# Nanobody replacements against a Clostridium DUF1828 protein

The target was a DUF1828 domain-containing protein from Clostridium, possibly a single domain of it.

Target sequence: MEIKFNGQNCNIIFSKYENGNTEFKIYDENGKAILSPTVDIGYKMNKEYVTLKNRDMTDSLGKELQEAGVLLKKMDSVTLEHSGALSIYILTDKARENL

Starting nanobody (VHH), numbered sequentially along the chain: EVQLVESGGGLVQPGGSLRLSCAASGYTSSIFGTGWYRQAPGKGREFVAAILSGGLTFYADSVKGRFTISRDNSKNTVYLQMNSLRAEDTAVYYCAAKVDVETKSLYWGQGTQVTVSS

Co-folded model of the target and the binder:
Amino acid sequence: MEIKFNGQNCNIIFSKYENGNTEFKIYDENGKAILSPTVDIGYKMNKEYVTLKNRDMTDSLGKELQEAGVLLKKMDSVTLEHSGALSIYILTDKARENL
Amino acid sequence: EVQLVESGGGLVQPGGSLRLSCAASGYTSSIFGTGWYRQAPGKGREFVAAILSGGLTFYADSVKGRFTISRDNSKNTVYLQMNSLRAEDTAVYYCAAKVDVETKSLYWGQGTQVTVSS
């Protein structure tokens, strides 16, 4: 899935964690890995759900991926004791075509 | 450290209902998810239901539509409402809290027995 991320043309590649939960990674236009934004929380989820581990409380990564057409809606948010937050999103229909 | 105390188990006839409670104490602000697991004699412990601190819920297929997990934040208590109970629901039910995504840092309660028999 091709997207614009941080003002750059990037590719998102979808895969699965061992329990079947959805994972994705972001690569630059040269195929170099930029970011692995998803985390597996250990509860089995429907394939349209993804969990992001944000470094800060602003959820800026999730908002940027919404603007890029990857994430549709935030379903839940929890604060981690020592850093950041977990944010659970539903994927857009376009993103789901890659599952 | 987090302590969990379960209550509400007992003997019930098929088709009956029970409500389990899991009261949490200690560093409860570190909990991002609280759930119920069950273990029947001679079997492994299986996932039943969970609720995240933001309210999202998950259910095992075997209990979906019959069990409802909920939370009362003012009491630091998670509930499992079990309706339409069946003999196969007989098990020790354990409450468990997740505090860390990357390690298996589960805090377990002592368990409460649920017995469904005619």
């Amino acid at each position: 899935m091709e997207i614009k991320f941080n003002g750059q043309n990037c590719n998102i590649i979808f895969s699965k964690y061992e329990n079947g939960n959805t994972e994705f990674k972001i690569y630059d236009e040269n195929g170099k890995a930029i970011l692995s934004p998803t985390v597996d929380i250990g509860y089995k989820m429907n394939k349209e759900y993804v969990t992001l581990k944000n470094r800060d409380m602003t959820d800026s990564l999730g908002k940027e991926l919404q603007e890029a057409g990857v994430l549709l809606k935030k379903m839940d948010s929890v604060t981690l004791e020592h850093s950041g937050a977990l944010s659970i999103y539903i994927l857009t229909d376009k993103a789901r075509e890659n599952l | 450290e987090v302590q969990l105390v379960e209550s509400g188990g007992g003997l019930v006839q098929p088709g009956g209902s029970l409500r389990l409670s899991c009261a949490a104490s200690g560093y409860t602000s570190s909990i991002f998810g609280t759930g119920w697991y069950r273990q029947a004699p001679g079997k492994g412990r299986e996932f039943v239901a969970a609720i995240l601190s933001g309210g999202l819920t998950f259910y095992a297929d075997s209990v979906k539509g019959r069990f409802t997990i909920s939370r009362d934040n003012s009491k630091n208590t998670v509930y499992l409402q079990m309706n339409s109970l069946r003999a196969e629901d007989t098990a020790v039910y354990y409450c468990a809290a997740k505090v860390d995504v990357e390690t298996k840092s589960l805090y377990w309660g002592q368990g409460t027995q649920v017995t469904v028999s005619s």

The target site comprised a loop spanning V39 to N46, loop residue E81, and strand residues including Y49, K53, M75, D76, V78, L80, L86 and I88. All structures and outcomes were computed, with a prediction model's interface score standing in for an assay. Each candidate was built from the current lead and compared with it. Residues belong to the nanobody unless marked as the target's.

## L56F

L56F, in CDR2, increased predicted affinity. Leucine had packed against target D76 and I88, with a backbone hydrogen bond to the aspartate. Phenylalanine kept these contacts and reached target Y49 and M75, suggesting that its broader ring covered this largely hydrophobic patch better. K104 also gained a salt bridge to target D40. This candidate became the current lead.

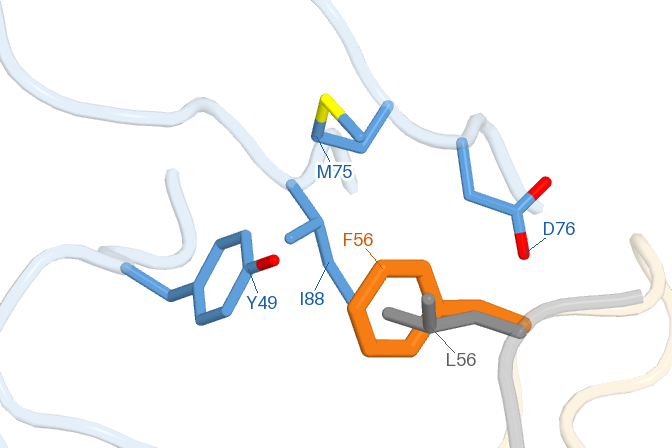
L56F near target Y49, M75, D76 and I88, with the old side chain gray, the new one orange and target residues blue. The close-ups each come from a single predicted structure, whose polar contacts are dashed; the text counts only contacts that most of the models share.

## S53R/F56L/F58D

S53R/F56L/F58D, all in CDR2, was predicted to be strongly deleterious, and yielded no reliable complex. It undid the phenylalanine at 56 and put a charge where F58 had rested on target I41, Y43 and M45. Losing both rings plausibly hurt, though the replacements were not separated.

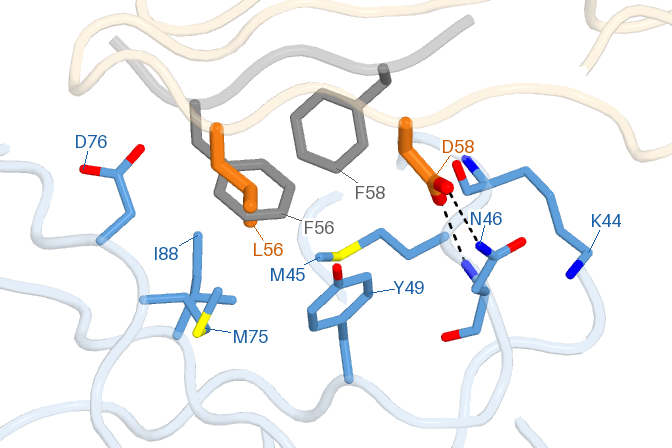
F56L and F58D near target M45, Y49, M75 and I88.

## L106Y

L106Y, in CDR3, was inferior by the score. Tyrosine reached target Y43, where leucine had made no steady contact, but K98 lost its packing on target G42, and K104 on target D40. The larger ring may have unsettled its neighbours.

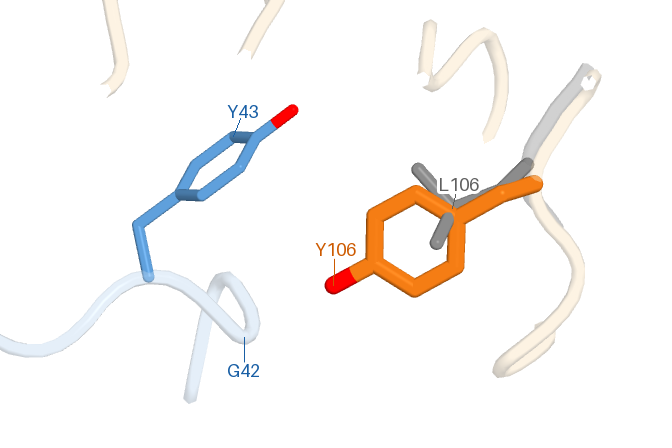
L106Y beside target G42 and Y43.

## L52Y

L52Y, in CDR2, sharply decreased predicted affinity, and the model could not place the nanobody with confidence. Leucine had nestled among target I41, Y43, V78 and I88, a space probably too tight for tyrosine.

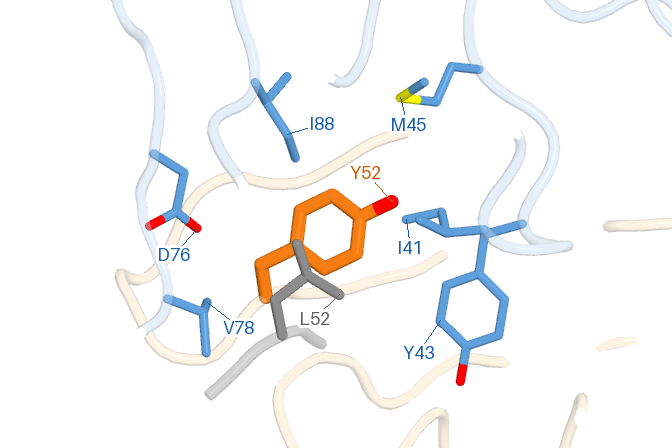
L52Y among target I41, Y43, V78 and I88.

## F32W/G54K/F56N

F32W/G54K/F56N was predicted to be very harmful, leaving the binding geometry uncertain. It enlarged the CDR1 ring lying on target L80 and L86, added a long side chain near target S77, and replaced the hydrophobic F56 with a small amide. Any of these could have been responsible.

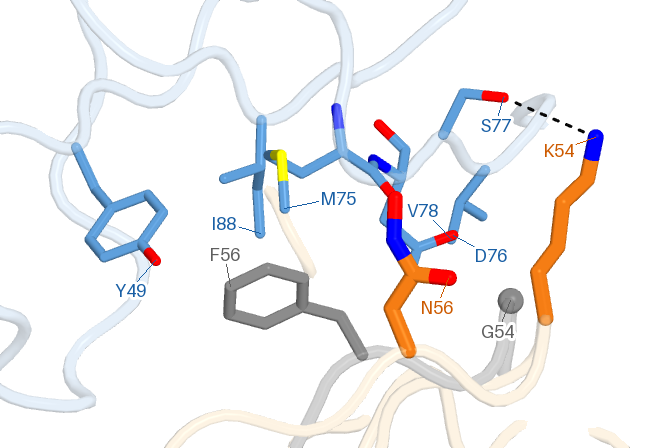
F56N and G54K near target Y49, M75, D76 and S77.

## S30G/L52I/V101M

S30G/L52I/V101M lowered predicted affinity. Position 30 had only grazed target E81. Isoleucine at 52 kept target Y43 and V78 but lost I41 and I88, while methionine at CDR3 position 101 traded target V39, I41 and K53 for L80. F47 and F58 also left target Y43, suggesting a poorer overall fit despite similar hydrophobicity.

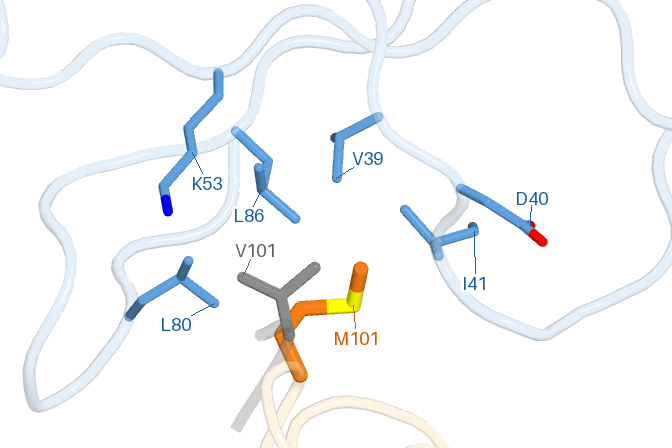
V101M near target V39, I41, K53, L80 and L86.

## G33A/S53R/L106Y

G33A/S53R/L106Y was predicted to be beneficial. In CDR1, G33 had scarcely met target Y43, whereas alanine packed against it and formed a backbone hydrogen bond. R53 turned serine's glancing contact with target V78 into packing and bonded to the target T79 backbone. Y106 packed on target G42 and Y43 and hydrogen-bonded to their backbones.

Since L106Y alone had been unfavourable, its effect apparently depended on its neighbours, but no single replacement could be credited. All three entered the current lead.

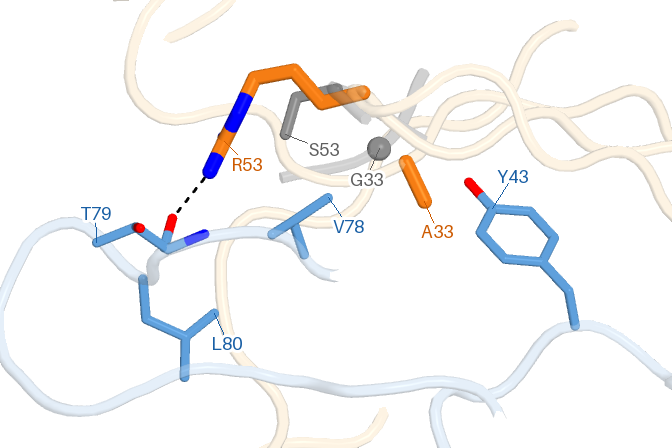
S53R and G33A near target Y43, V78 and T79.

## Y106W

Predicted affinity decreased with Y106W. Tryptophan still packed on target G42 and Y43 but lost the hydrogen bonds to their backbones, and K98 slipped off target I41. The tyrosine hydroxyl seemed to supply something that ring area could not.

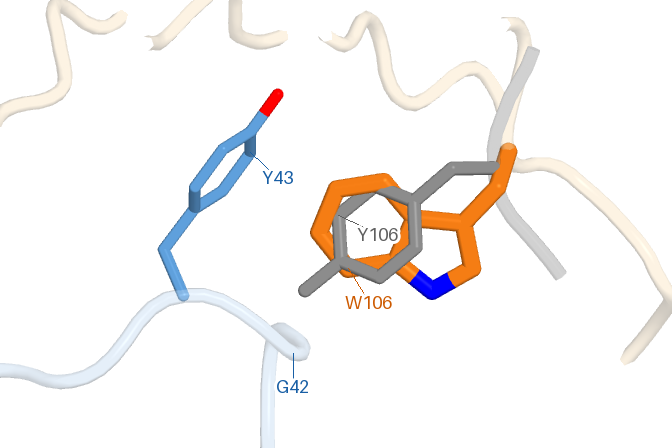
Y106W beside target G42 and Y43.

## T57A/K98R

T57A/K98R was superior by the score. Neither residue at CDR2 position 57 made steady target contact. In CDR3, K98 had packed on target I41 and Y43; arginine stayed against the tyrosine and hydrogen-bonded to the isoleucine's backbone. Its guanidinium group, well suited to exposed carbonyls, offered the likelier explanation, although it was not tested alone. Both replacements were carried forward.

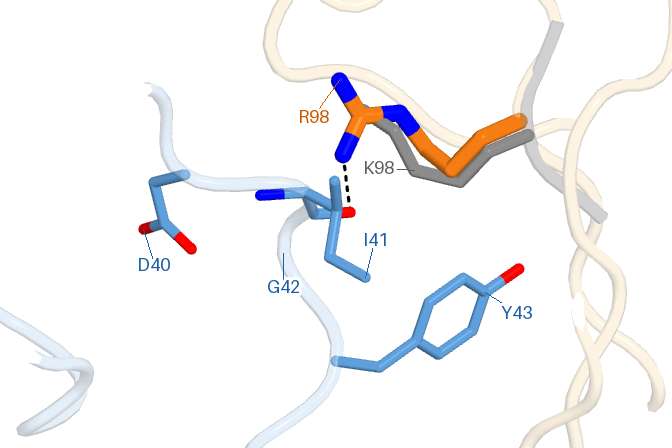
K98R beside target I41, G42 and Y43.

## G55A

G55A, in CDR2, was predicted to be harmful. The backbone hydrogen bond to target D76 survived, but Y106 lost its packing on target G42 and its bond to the target Y43 backbone. The local contacts did not explain this; glycine may have permitted a turn that alanine strained.

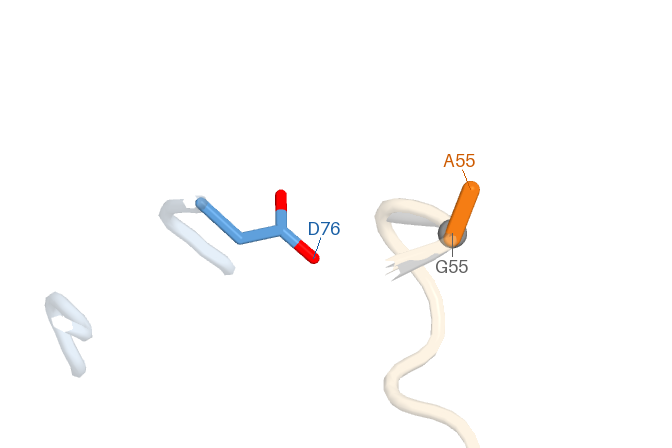
G55A beside target D76.

## G54K/F58Y

With G54K/F58Y, predicted affinity fell steeply and no dependable arrangement emerged. G54 had lain at the edge of target D76 and V78, and F58 against target I41, Y43, K44 and M45. Either the lysine's bulk or a hydroxyl in this snug contact could have interfered.

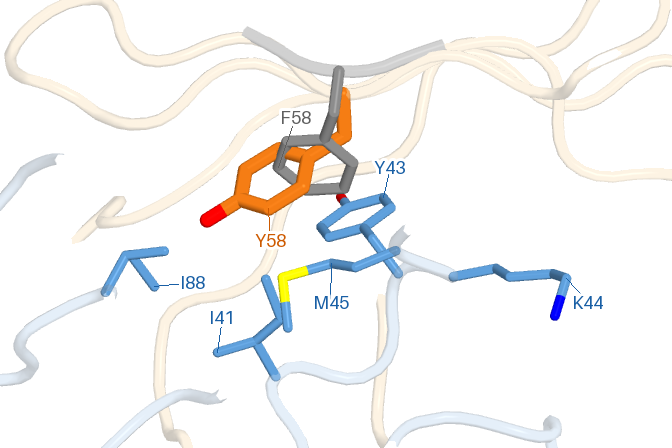
F58Y near target I41, Y43, K44 and M45.

## S30K/A50Y/Y59T

S30K/A50Y/Y59T was far inferior by the score. Positions 30 and 59 had little target contact before or after. At CDR2 position 50, tyrosine retained alanine's packing on target Y43 and bonded to the target K44 backbone. However, A33 lost its hydrogen bond to target Y43 and Y37 lost its packing there, consistent with crowding.

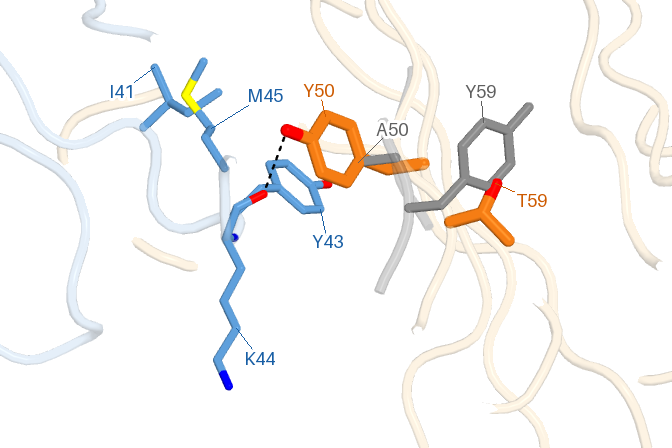
A50Y and Y59T near target Y43, K44 and M45.

## V99T

V99T, in CDR3, was predicted to be neutral. Neither of these similarly shaped side chains engaged the target steadily, so the added polarity probably mattered little. The current lead was retained.

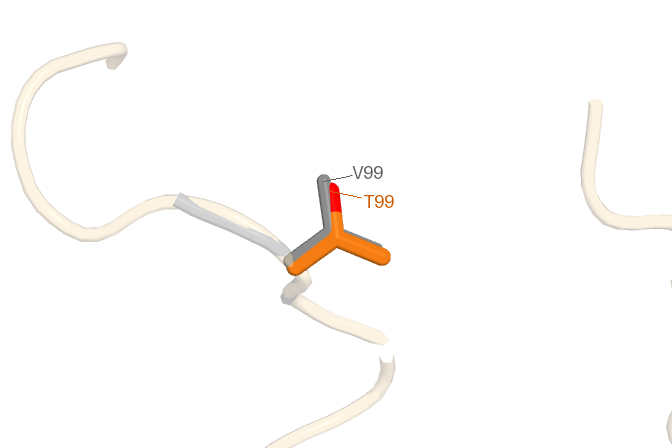
V99T, with no target residue close enough to draw.

## G54N

G54N was predicted to be deleterious. Where glycine had only brushed the target, asparagine packed on target V78 and bonded to the target S77 backbone. These gains did not account for the result. As both lysine-containing candidates had also fared poorly, the loop may have needed glycine's backbone freedom.

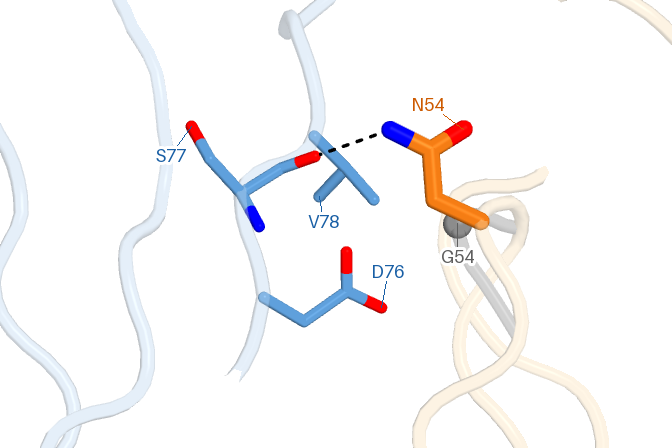
G54N near target D76, S77 and V78.

## R98Y

R98Y caused a large drop in predicted affinity, with no trustworthy placement on the target. Arginine had bonded to the target I41 backbone while lying against target Y43. A rigid ring probably could not follow the path available to lysine or arginine.

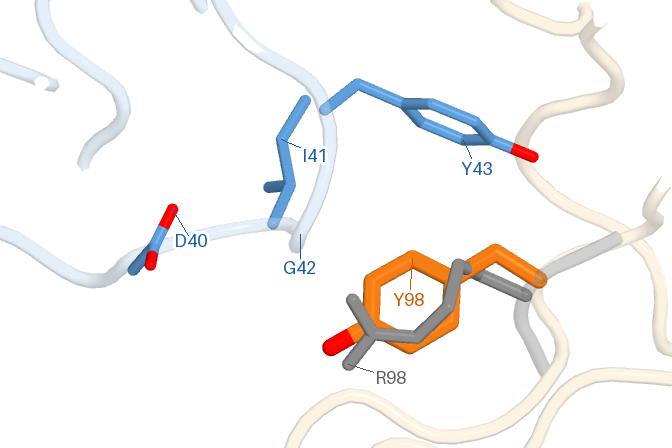
R98Y beside target I41, G42 and Y43.

## V101I

V101I was predicted to be harmless. Isoleucine preserved valine's contacts with target V39, K53 and L86 and added target I41. The patch seemed to accommodate an extra carbon without rewarding it, and valine was kept.

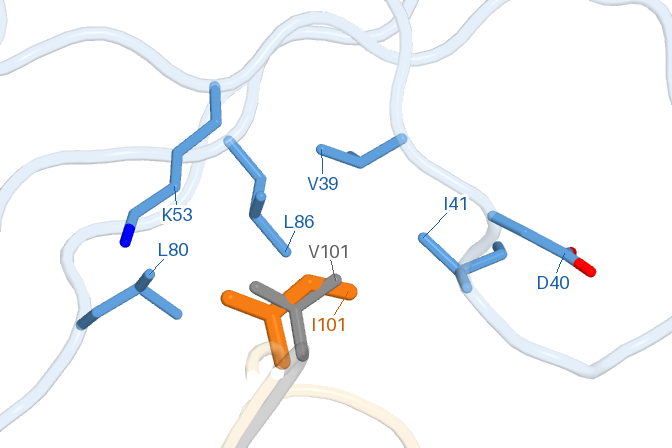
V101I near target V39, I41, K53 and L86.

## A50M/F56M

A50M/F56M decreased predicted affinity substantially. M56 kept most of the phenylalanine's contacts but missed target M75. M50 still touched target Y43, yet A33 lost its hydrogen bond to that residue, as in the A50Y candidate, and F32 lost target I41 and L80. Bulk at 50 and the missing ring at 56 could both have contributed.

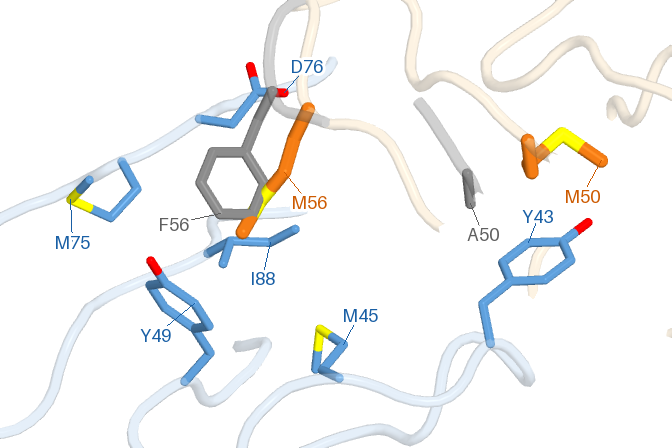
F56M and A50M near target Y43, Y49, M75 and I88.

## F32Y/A97Y

F32Y/A97Y was predicted to be highly deleterious. Y32 stayed on target L80 and L86 but exchanged packing on target I41 for a bond to its backbone. Y97, in CDR3, remained as marginal to target Y43 as alanine had been. Both A33 and Y106 lost hydrogen bonds to target Y43, suggesting that the added groups displaced its loop.

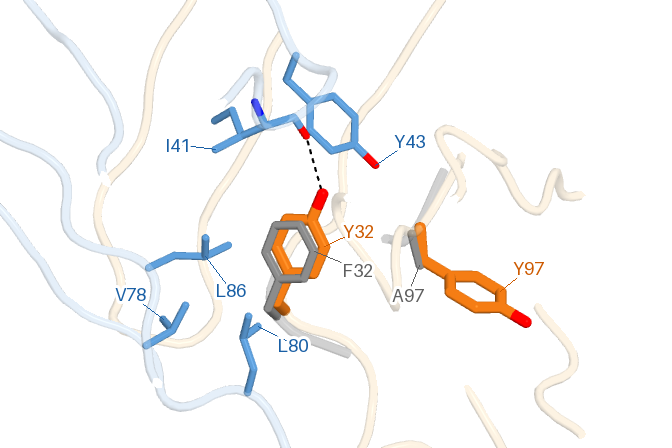
F32Y and A97Y near target I41, Y43, L80 and L86.

## A97L/Y106N

A97L/Y106N was inferior by the score. Neither new residue contacted the target steadily, so the packing and hydrogen bonds of Y106 with target G42 and Y43 disappeared. A33 and Y37 also lost their hold on target Y43. Asparagine was probably too short, though leucine may have shared the blame.

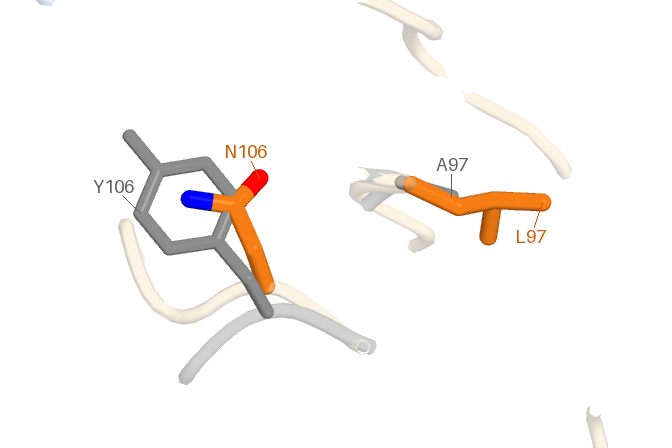
Y106N and A97L, with the old binder laid onto the new pose and no target residue close enough to draw.

## What the predictions favoured

The best design overall carried G33A/S53R/L56F/T57A/K98R/L106Y. It was far superior to the starting nanobody by the score, and its interface was modelled with confidence.

Final sequence: EVQLVESGGGLVQPGGSLRLSCAASGYTSSIFATGWYRQAPGKGREFVAAILRGGFAFYADSVKGRFTISRDNSKNTVYLQMNSLRAEDTAVYYCAARVDVETKSYYWGQGTQVTVSS

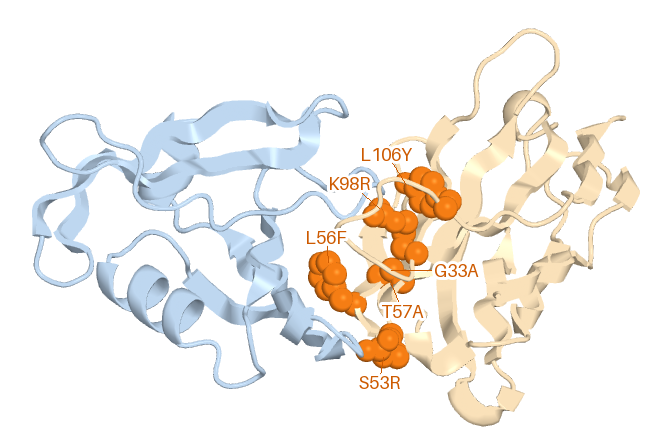
The final complex, with the target pale blue, the binder pale orange and side chains that differ from the start as orange spheres.

The predictions favoured a close fit around target Y43, with small residues at 33 and 50 and aromatic packing from Y37, F47, F58 and Y106. The backbone of that target loop suited hydrogen bonds from arginine at 98 and tyrosine at 106, the latter helping only in the context of the other replacements.

Along the target strands, they favoured phenylalanine at 56 over target Y49, M75 and I88, leucine at 52, and phenylalanine at 32 against target L80 and L86. Valine or isoleucine served at 101. Backbone bonds from positions 55 and 56 to target D76, the R53 bond to target T79, and a salt bridge from E102 to target K53 supplied polar anchors.

The predictions argued against replacing glycine at 54 or 55, or putting tyrosine at 52 or 98. Less directly, they disfavoured bulk at 50 or 97 and removal of the ring at 56 or 58. New contacts generally did not pay when they came at the cost of the existing fit around target Y43.